User: What surface does this antibody Fv cover on its target, a polymerase nucleotidyl transferase domain-containing protein from Methanosarcinales?
Target: MNREEIAKEFADRILSRFEDRIEKIILFGSVARGESGANSDIDVLVVTRQKDIGTMKEICGVAYDVSIRHFTGISPKIYSHDEIVRSLRVMTTFIEEILNDEVPLHGSIRDYRAAT
Starting design: VH: DVQLQESGPSLVKPSQTLSLTCSVTGDSIKNKRWSWIRKFPGNRLEYMGYVRTEVLLAYNPSLKSRISITRDTSKNQYYLDLNSVTTEDTATYYCANMNRDYWGQGTLVTVSA VL: DIVLTQSPATLSVTPGNSVSLSCRASQSISDELHWYQQKSHESPRLLIKFASTLMSGIPSRFSGSGSGTDFTLSINSVETEDFGMYFCQQHYTLHGTFGGGTKLEIK

This is the structural model for those sequences.
């Protein structure tokens, strides 16, 4: 499987496990730009409905399992709804990268700006 | 309260496309995994594939060149298209959400000249 | 592709006795193995998910065990309503696969 397909598998598995607790899943970084090398991690933004350490740990567990299956590192960046909305208001460097590189696997962070 | 119902032809000729509809009531199909499974004569089950979204879907590799699973969220329906059928595709076809253990009653499709 | 081999193909049992059904995977699938029951003219019903988690509403006489490649469904004190087909199913791959099934029938 190529790295985009591995990212899609990760997205599907966390949606199956956590359903409505996951709001957005976004591929970004070098894989999203088509620039990844053999050792590049797969960067995935996961936006949760609420900040919950238990859910964050479980998402990391799924990322680890999928990474082992494919011998490829999945690097989840996990933020809550409120954290992403705040980042969009101040336009952090991180959120600018997402807006530039975004490959949506589930929803888009642009949806939060439209809802204002 | 969630109900799934398969609909479509009961008889299809070889080389044609088998097209089935699953109508879902009592819940939205959005962002959930919706599968097609078939049971052959002799009680063997085959997982055919699923759709969650137009991006998140997967098919059984043995069917990959012939199968398409799609959805229409406005109708709350999802679909199976199986191209180039043969008599070996004769089976009872089920739509399902396996995570929630929701199943349709099944529809028998016979492929015969 | 992952092949699930179920044994035996048919298991004849007198009600009240206990049985074990086997499912073996062609490669490790961790705990991503699920057990279904299908009676004549019915849709499949999920009994056990993730090798050992009993679904709500399923009698406690059903249990599952195993991980990796070898999995077992156990039925303690089989009842007349338990006769039918039993399938293992994996979702370690996204497309999943079913085993060939075990027919549980009255002796």
């Amino acid at each position: 499987m190529n790295r985009e397909e591995i990212a899609k598998e990760f997205a599907d598995r966390i949606l199956s496990r956590f359903e409505d607790r996951i709001e957005k899943i976004i591929l970004f970084g070098s894989v999203a730009r088509g620039e990844s090398g053999a050792n590049s991690d797969i960067d995935v933004l996961v936006v949760t409905r609420q900040k919950d350490i238990g859910t964050m740990k479980e998402i990391c567990g799924v990322a680890y399992d999928v990474s082992i299956r494919h011998f490829t590192g999945i690097s989840p960046k996990i933020y809550s709804h409120d954290e992403i909305v705040r980042s969009l208001r101040v336009m952090t460097t991180f959120i600018e990268e997402i807006l530039n590189d975004e490959v949506p696997l589930h929803g888009s962070i642009r949806d939060y700006r439209a809802a204002t | 309260d969630v109900q799934l119902q398969e609909s479509g032809p009961s008889l299809v000729k070889p080389s044609q496309t088998l097209s089935l509809t699953c109508s879902v009531t009592g819940d939205s199909i959005k962002n959930k995994r919706w599968s097609w499974i078939r049971k052959f004569p002799g009680n063997r089950l085959e997982y055919m594939g699923y759709v969650r979204t137009e991006v998140l879907l997967a098919y059984n590799p043995s069917l990959k060149s012939r199968i398409s699973i799609t959805r229409d969220t406005s109708k709350n329906q999802y679909y199976l298209d199986l191209n180039s059928v043969t008599t070996e595709d004769t089976a009872t076809y089920y739509c399902a959400n396996m995570n929630r253990d929701y199943w349709g009653q099944g529809t028998l499709v016979t492929v015969s000249a | 592709d992952i092949v699930l081999t179920q044994s035996p193909a048919t298991l004849s049992v007198t009600p009240g006795n206990s049985v074990s059904l086997s499912c073996r995977a062609s490669q490790s699938i961790s705990d991503e193995l699920h057990w279904y029951q299908q009676k004549s003219h019915e849709s499949p019903r999920l009994l056990i998910k993730f090798a050992s988690t009993l679904m709500s509403g399923i009698p406690s006489r059903f249990s599952g065990s195993g991980s990796g490649t070898d999995f077992t469904l156990s039925i303690n004190s089989v009842e007349t309503e338990d006769f039918g087909m039993y399938f293992c199913q994996q979702h370690y791959t996204l497309h999943g696969t079913f085993g060939g099934g075990t027919k549980l029938e009255i002796k």

Reply: It covers a charged helical face running from Lys8 to Ser16, along with nearby Glu19, Arg69, and the strand residues Leu105 and His106. Numbering is sequential along each chain, not by antibody convention. All structures and binding outcomes here are model predictions, and experiments might disagree.

User: VH Arg33 forms a salt bridge with target Asp12 and a hydrogen bond with Ser16, while VH Arg100 pairs with Glu19. Do the predictions prefer VH Arg33→Pro plus Arg100→Pro?

Reply: No, the start is predicted to bind far better. The variant has no reliable placement. Prolines cannot replace those polar contacts and may distort both loops.

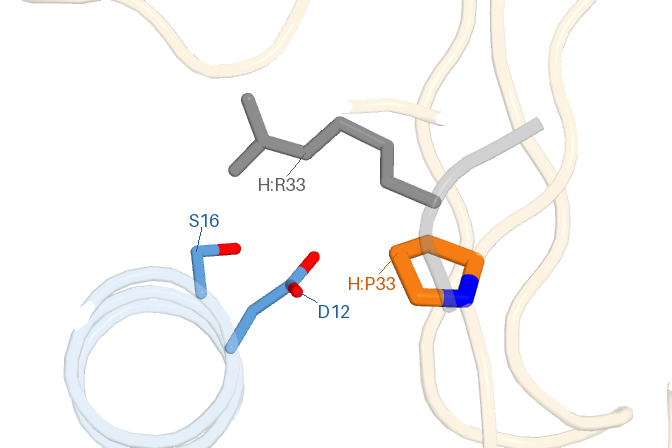
VH Arg33→Pro with target Asp12 and Ser16, showing the old side chain in gray, the new in orange and target residues in blue. Each close-up shows one of several predicted models, with close polar atoms joined by dashes; the text counts only contacts that most of the models share.

User: VH Leu56, in CDR-H2, rests against target Lys8 and Ala11. Does Leu56→Ile strengthen predicted binding?

Reply: No, it becomes far weaker, and the complex is uncertain. Isoleucine branches closer to the backbone, which may fit poorly against the helix.

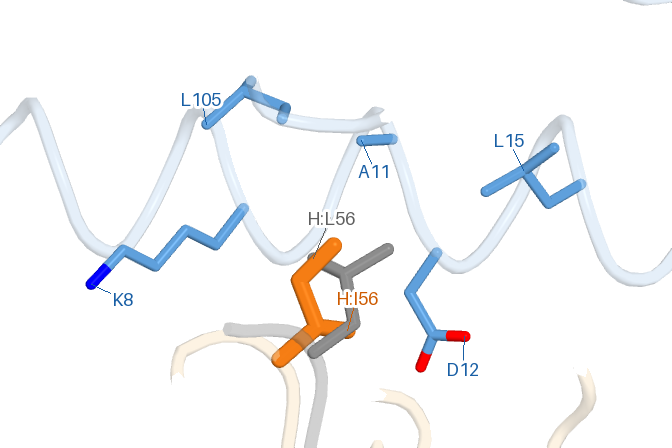
VH Leu56→Ile with target Lys8, Ala11 and Asp12.

User: In CDR-H3, VH Asn99 grazes target Ser16 and Arg100 pairs with Glu19. Is Asn99→Val plus Arg100→Lys a predicted gain?

Reply: No, a large loss, with no dependable pose. Lysine keeps the charge, so burying valine near polar Ser16 is a plausible cause, though the mutations are not separated.

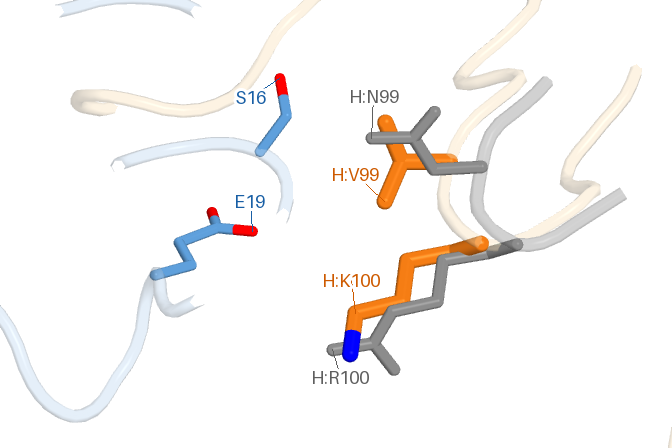
VH Arg100→Lys and Asn99→Val with target Ser16 and Glu19.

User: Up, down or flat: what is predicted for VH Arg100→Asn alone, at that Glu19 salt bridge?

Reply: Flat, so the start remains the working design. Asn100 makes no persistent target contact, suggesting that the bridge contributes little.

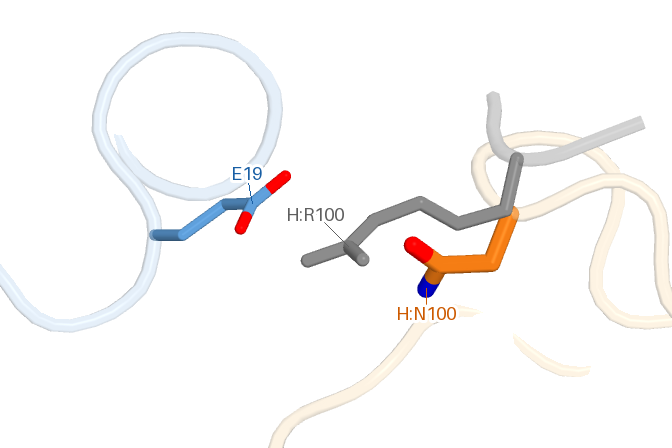
VH Arg100→Asn with target Glu19.

User: VH Leu56 touches target Lys8 and Ala11, and VL Glu32 pairs with Arg13. Would VH Leu56→Gln plus VL Glu32→Tyr be preferred?

Reply: No, neither design is predicted to bind better, so the start stays. Gln56 hydrogen-bonds to the target's Lys8 backbone, and Tyr32 bonds to and lies against Asp65. These new contacts may simply offset the lost ones.

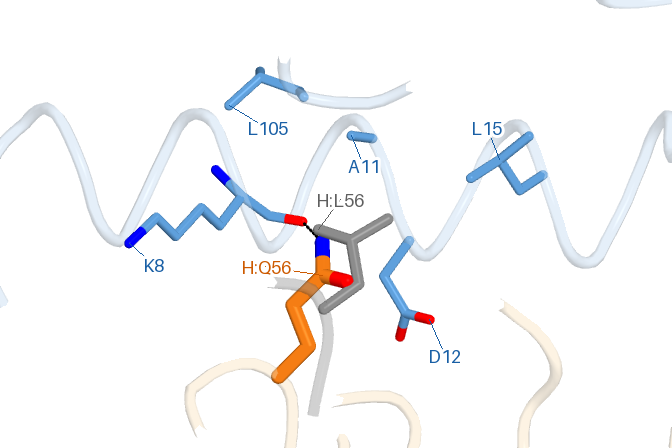
VH Leu56→Gln with target Lys8, Ala11 and Asp12.

User: VH Tyr50 packs against and hydrogen-bonds to target Asp12, while VL Leu94 lies over Glu9, Asp12 and Arg13. Does VH Tyr50→His plus VL Leu94→Met strengthen the modelled hold?

Reply: Yes, and this becomes the working design. His50 keeps the Asp12 hydrogen bond, and Met94 covers Lys8, Glu9 and Asp12. VL Asp31 gains a salt bridge with target Arg17, while VH Arg33 loses its bridge with Asp12. A smaller ring and a flexible methionine may settle better around the helix, but neither can be credited alone.

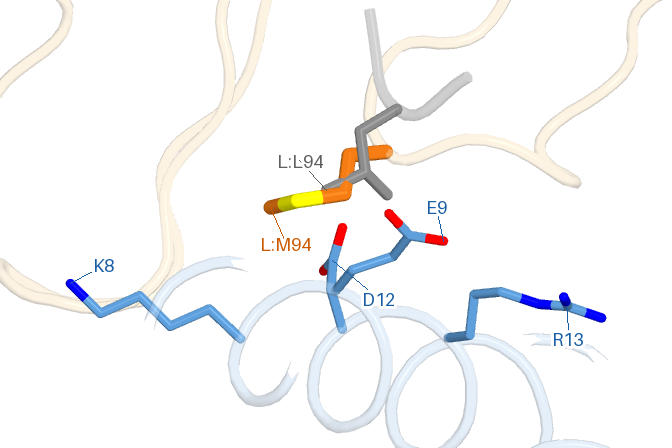
VL Leu94→Met with target Lys8, Glu9, Asp12 and Arg13.

User: VH Arg33 now hydrogen-bonds to target Ser16, and VH Val55 touches Leu105. Should Arg33→His plus Val55→Met count as a predicted gain?

Reply: No, it is a large loss. His33 bonds to Asp12 and contacts Leu15 and Ser16, but Met55 only brushes Lys8, Pro104 and Leu105, and VH Leu56 loses touch with Leu105. Looser packing on the strand may contribute, as may losing the arginine.

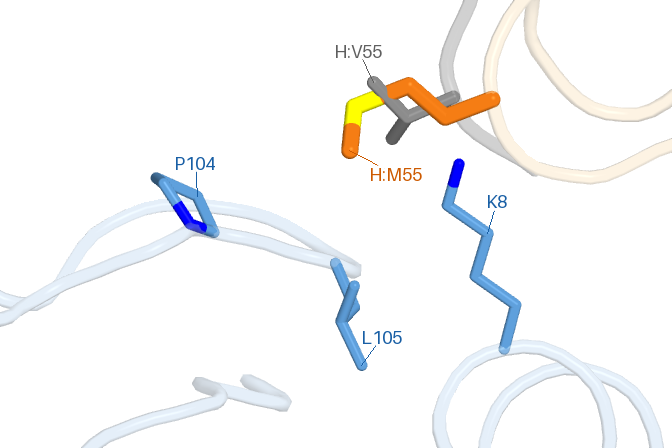
VH Val55→Met with target Lys8, Pro104 and Leu105.

User: Which way does the prediction move with just VH Arg33→Tyr, at the same Ser16 contact?

Reply: Far down, with no convincing placement. This CDR-H1 position may need arginine's flexible reach and positive charge near target Asp12, which none of the rings tried supplies.

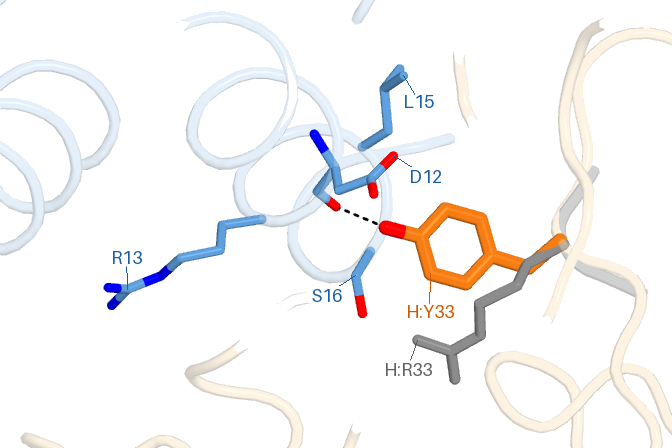
VH Arg33→Tyr with target Asp12, Arg13, Leu15 and Ser16.

User: VH Arg52 pairs with target Asp12, contacts Leu15 and bonds to Ser16, and VH Arg100 now pairs with Asp20. Is Arg52→Pro plus Arg100→Asn preferable?

Reply: No, the working design is predicted to bind better. Pro52 keeps only the Leu15 contact, while Asn100 bonds to Glu19 and VH Arg33 regains its Asp12 bridge. Since Arg100→Asn was neutral earlier, losing Arg52's polar contacts is the likelier cause.

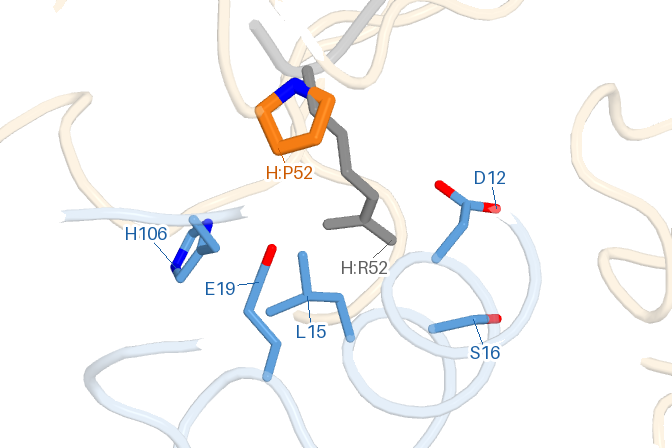
VH Arg52→Pro with target Asp12, Leu15 and Ser16.

User: VL Tyr92, in CDR-L3, lies against target Arg13, Asp65 and Arg69 and hydrogen-bonds to Asp65. Does Tyr92→Phe tighten predicted binding?

Reply: No, it stays roughly level, and tyrosine is kept. Phenylalanine touches the same residues without the hydrogen bond, so the ring probably matters more than the hydroxyl.

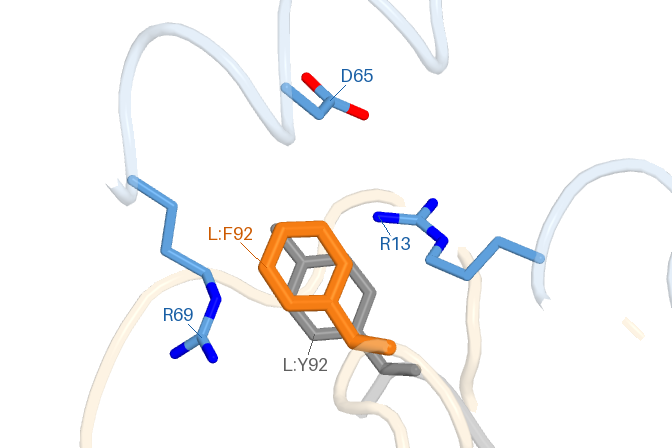
VL Tyr92→Phe with target Arg13, Asp65 and Arg69.

User: VH Asn31 rests on target His106, and VH Thr53 skims Leu105. Is Asn31→Asp plus Thr53→Ser a gain in the model?

Reply: Yes, it gains binding, and both mutations join the working design. Asp31 and Ser53 touch the same residues as before, so the contacts do not explain the gain. A carboxylate may suit the neighboring histidine, but that is conjecture.

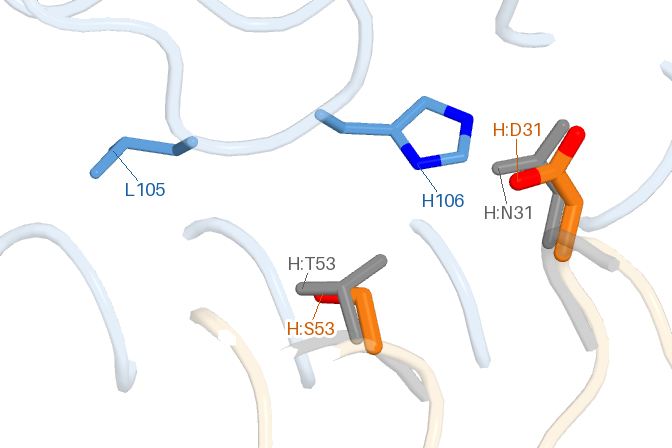
VH Asn31→Asp and Thr53→Ser with target Leu105 and His106.

User: VL Glu32 pairs with target Arg13 and Arg17, and VL Met94 covers Glu9 and Asp12. Is the prediction up, down or flat for Glu32→His plus Met94→Lys?

Reply: Sharply down, leaving no trustworthy pose. The pair removes an acid facing arginines and puts a charge where a nonpolar side chain packed. Either could hurt, although the earlier Glu32→Tyr variant tolerated losing that acid.

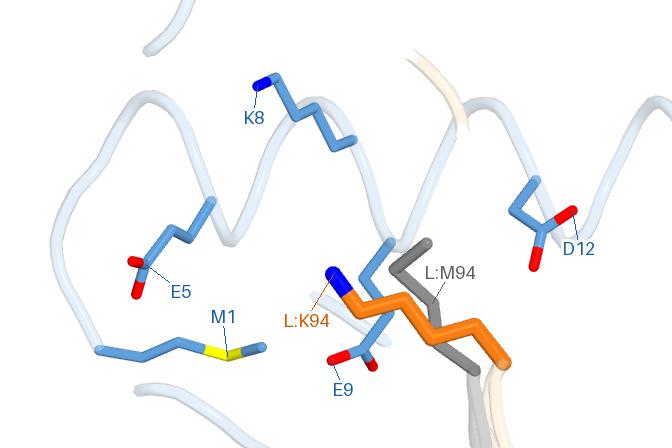
VL Met94→Lys, laid onto the earlier design's pose, with target Lys8, Glu9 and Asp12.

User: VH Ser53 lightly touches target Leu105. Would Ser53→Arg be favored over the working design?

Reply: No, the working design is predicted to bind far better. Arg53 only grazes Leu105 and Gly107, while VH Asp31 loses His106 and VH Arg52 and Asn99 lose their bonds to Ser16. The bulky side chain probably shifts the surrounding loops.

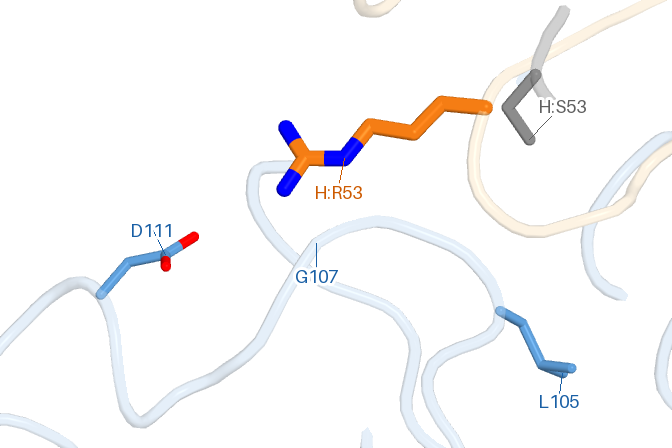
VH Ser53→Arg with target Leu105, Gly107 and Asp111.

User: VH Asn99 hydrogen-bonds to the backbone of target Ser16. Does Asn99→Asp strengthen the computed interaction?

Reply: Yes, and it is carried forward. Asp99 both bonds to and packs against Ser16. VL Glu32 gains a bridge with target Arg69, while the bridges from VH Arg100 to Asp20 and VL Asp31 to Arg17 disappear. Aspartate is a strong hydrogen-bond acceptor and may seat CDR-H3 more closely on the serine.

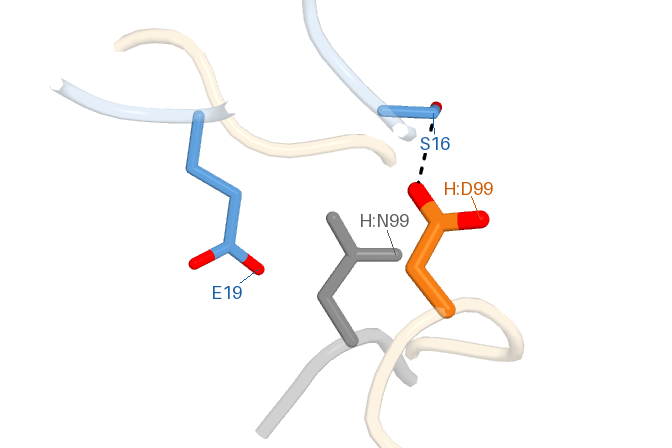
VH Asn99→Asp with target Ser16 and Glu19.

User: VL His91 hydrogen-bonds through its backbone to target Arg13. Is His91→Asn a predicted gain?

Reply: No, it is neutral, so histidine stays. Asn91 makes the same bond, probably because a backbone contact depends little on the side chain.

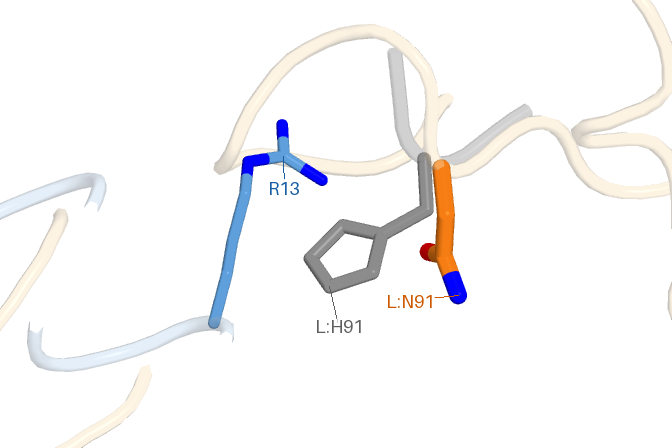
VL His91→Asn with target Arg13.

User: Which design comes out best, and what does this target want?

Reply: The best carries VH Asn31→Asp, Tyr50→His, Thr53→Ser and Asn99→Asp, plus VL Leu94→Met. It is predicted to bind far better than the start, with a confidently modelled interface.
Final design: VH: DVQLQESGPSLVKPSQTLSLTCSVTGDSIKDKRWSWIRKFPGNRLEYMGHVRSEVLLAYNPSLKSRISITRDTSKNQYYLDLNSVTTEDTATYYCANMDRDYWGQGTLVTVSA VL: DIVLTQSPATLSVTPGNSVSLSCRASQSISDELHWYQQKSHESPRLLIKFASTLMSGIPSRFSGSGSGTDFTLSINSVETEDFGMYFCQQHYTMHGTFGGGTKLEIK

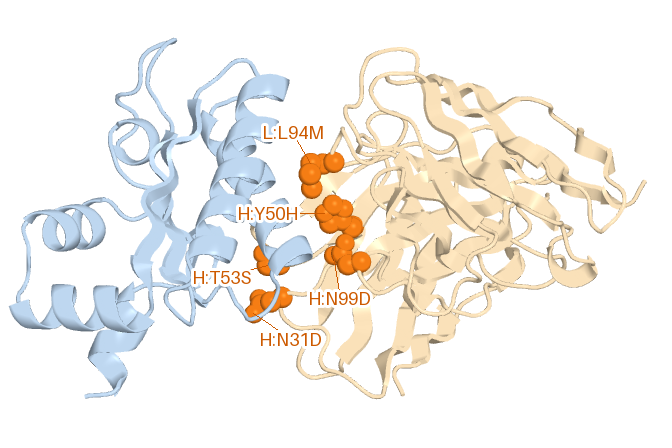
The final complex, with the target in pale blue, the binder in pale orange and side chains that differ from the start as orange spheres.

The predictions favor polar partners for target Asp12 and Ser16: arginine at VH 52, histidine at VH 50 and aspartate at VH 99. They also favor keeping VH Arg33, although it makes no steady contact in the final model. Around that center, they favor nonpolar packing from VH Val55, VH Leu56 and VL Met94, an aromatic ring at VL 92 against target Arg69, and VH Asp31 beside His106, paired with a small residue at VH 53.

VH 100 and VL 91 each tolerate asparagine. The predictions argue against rings at VH 33, arginine's bulk at VH 53, isoleucine at VH 56 and, on evidence from paired mutations only, prolines in the contacting VH loops or lysine at VL 94.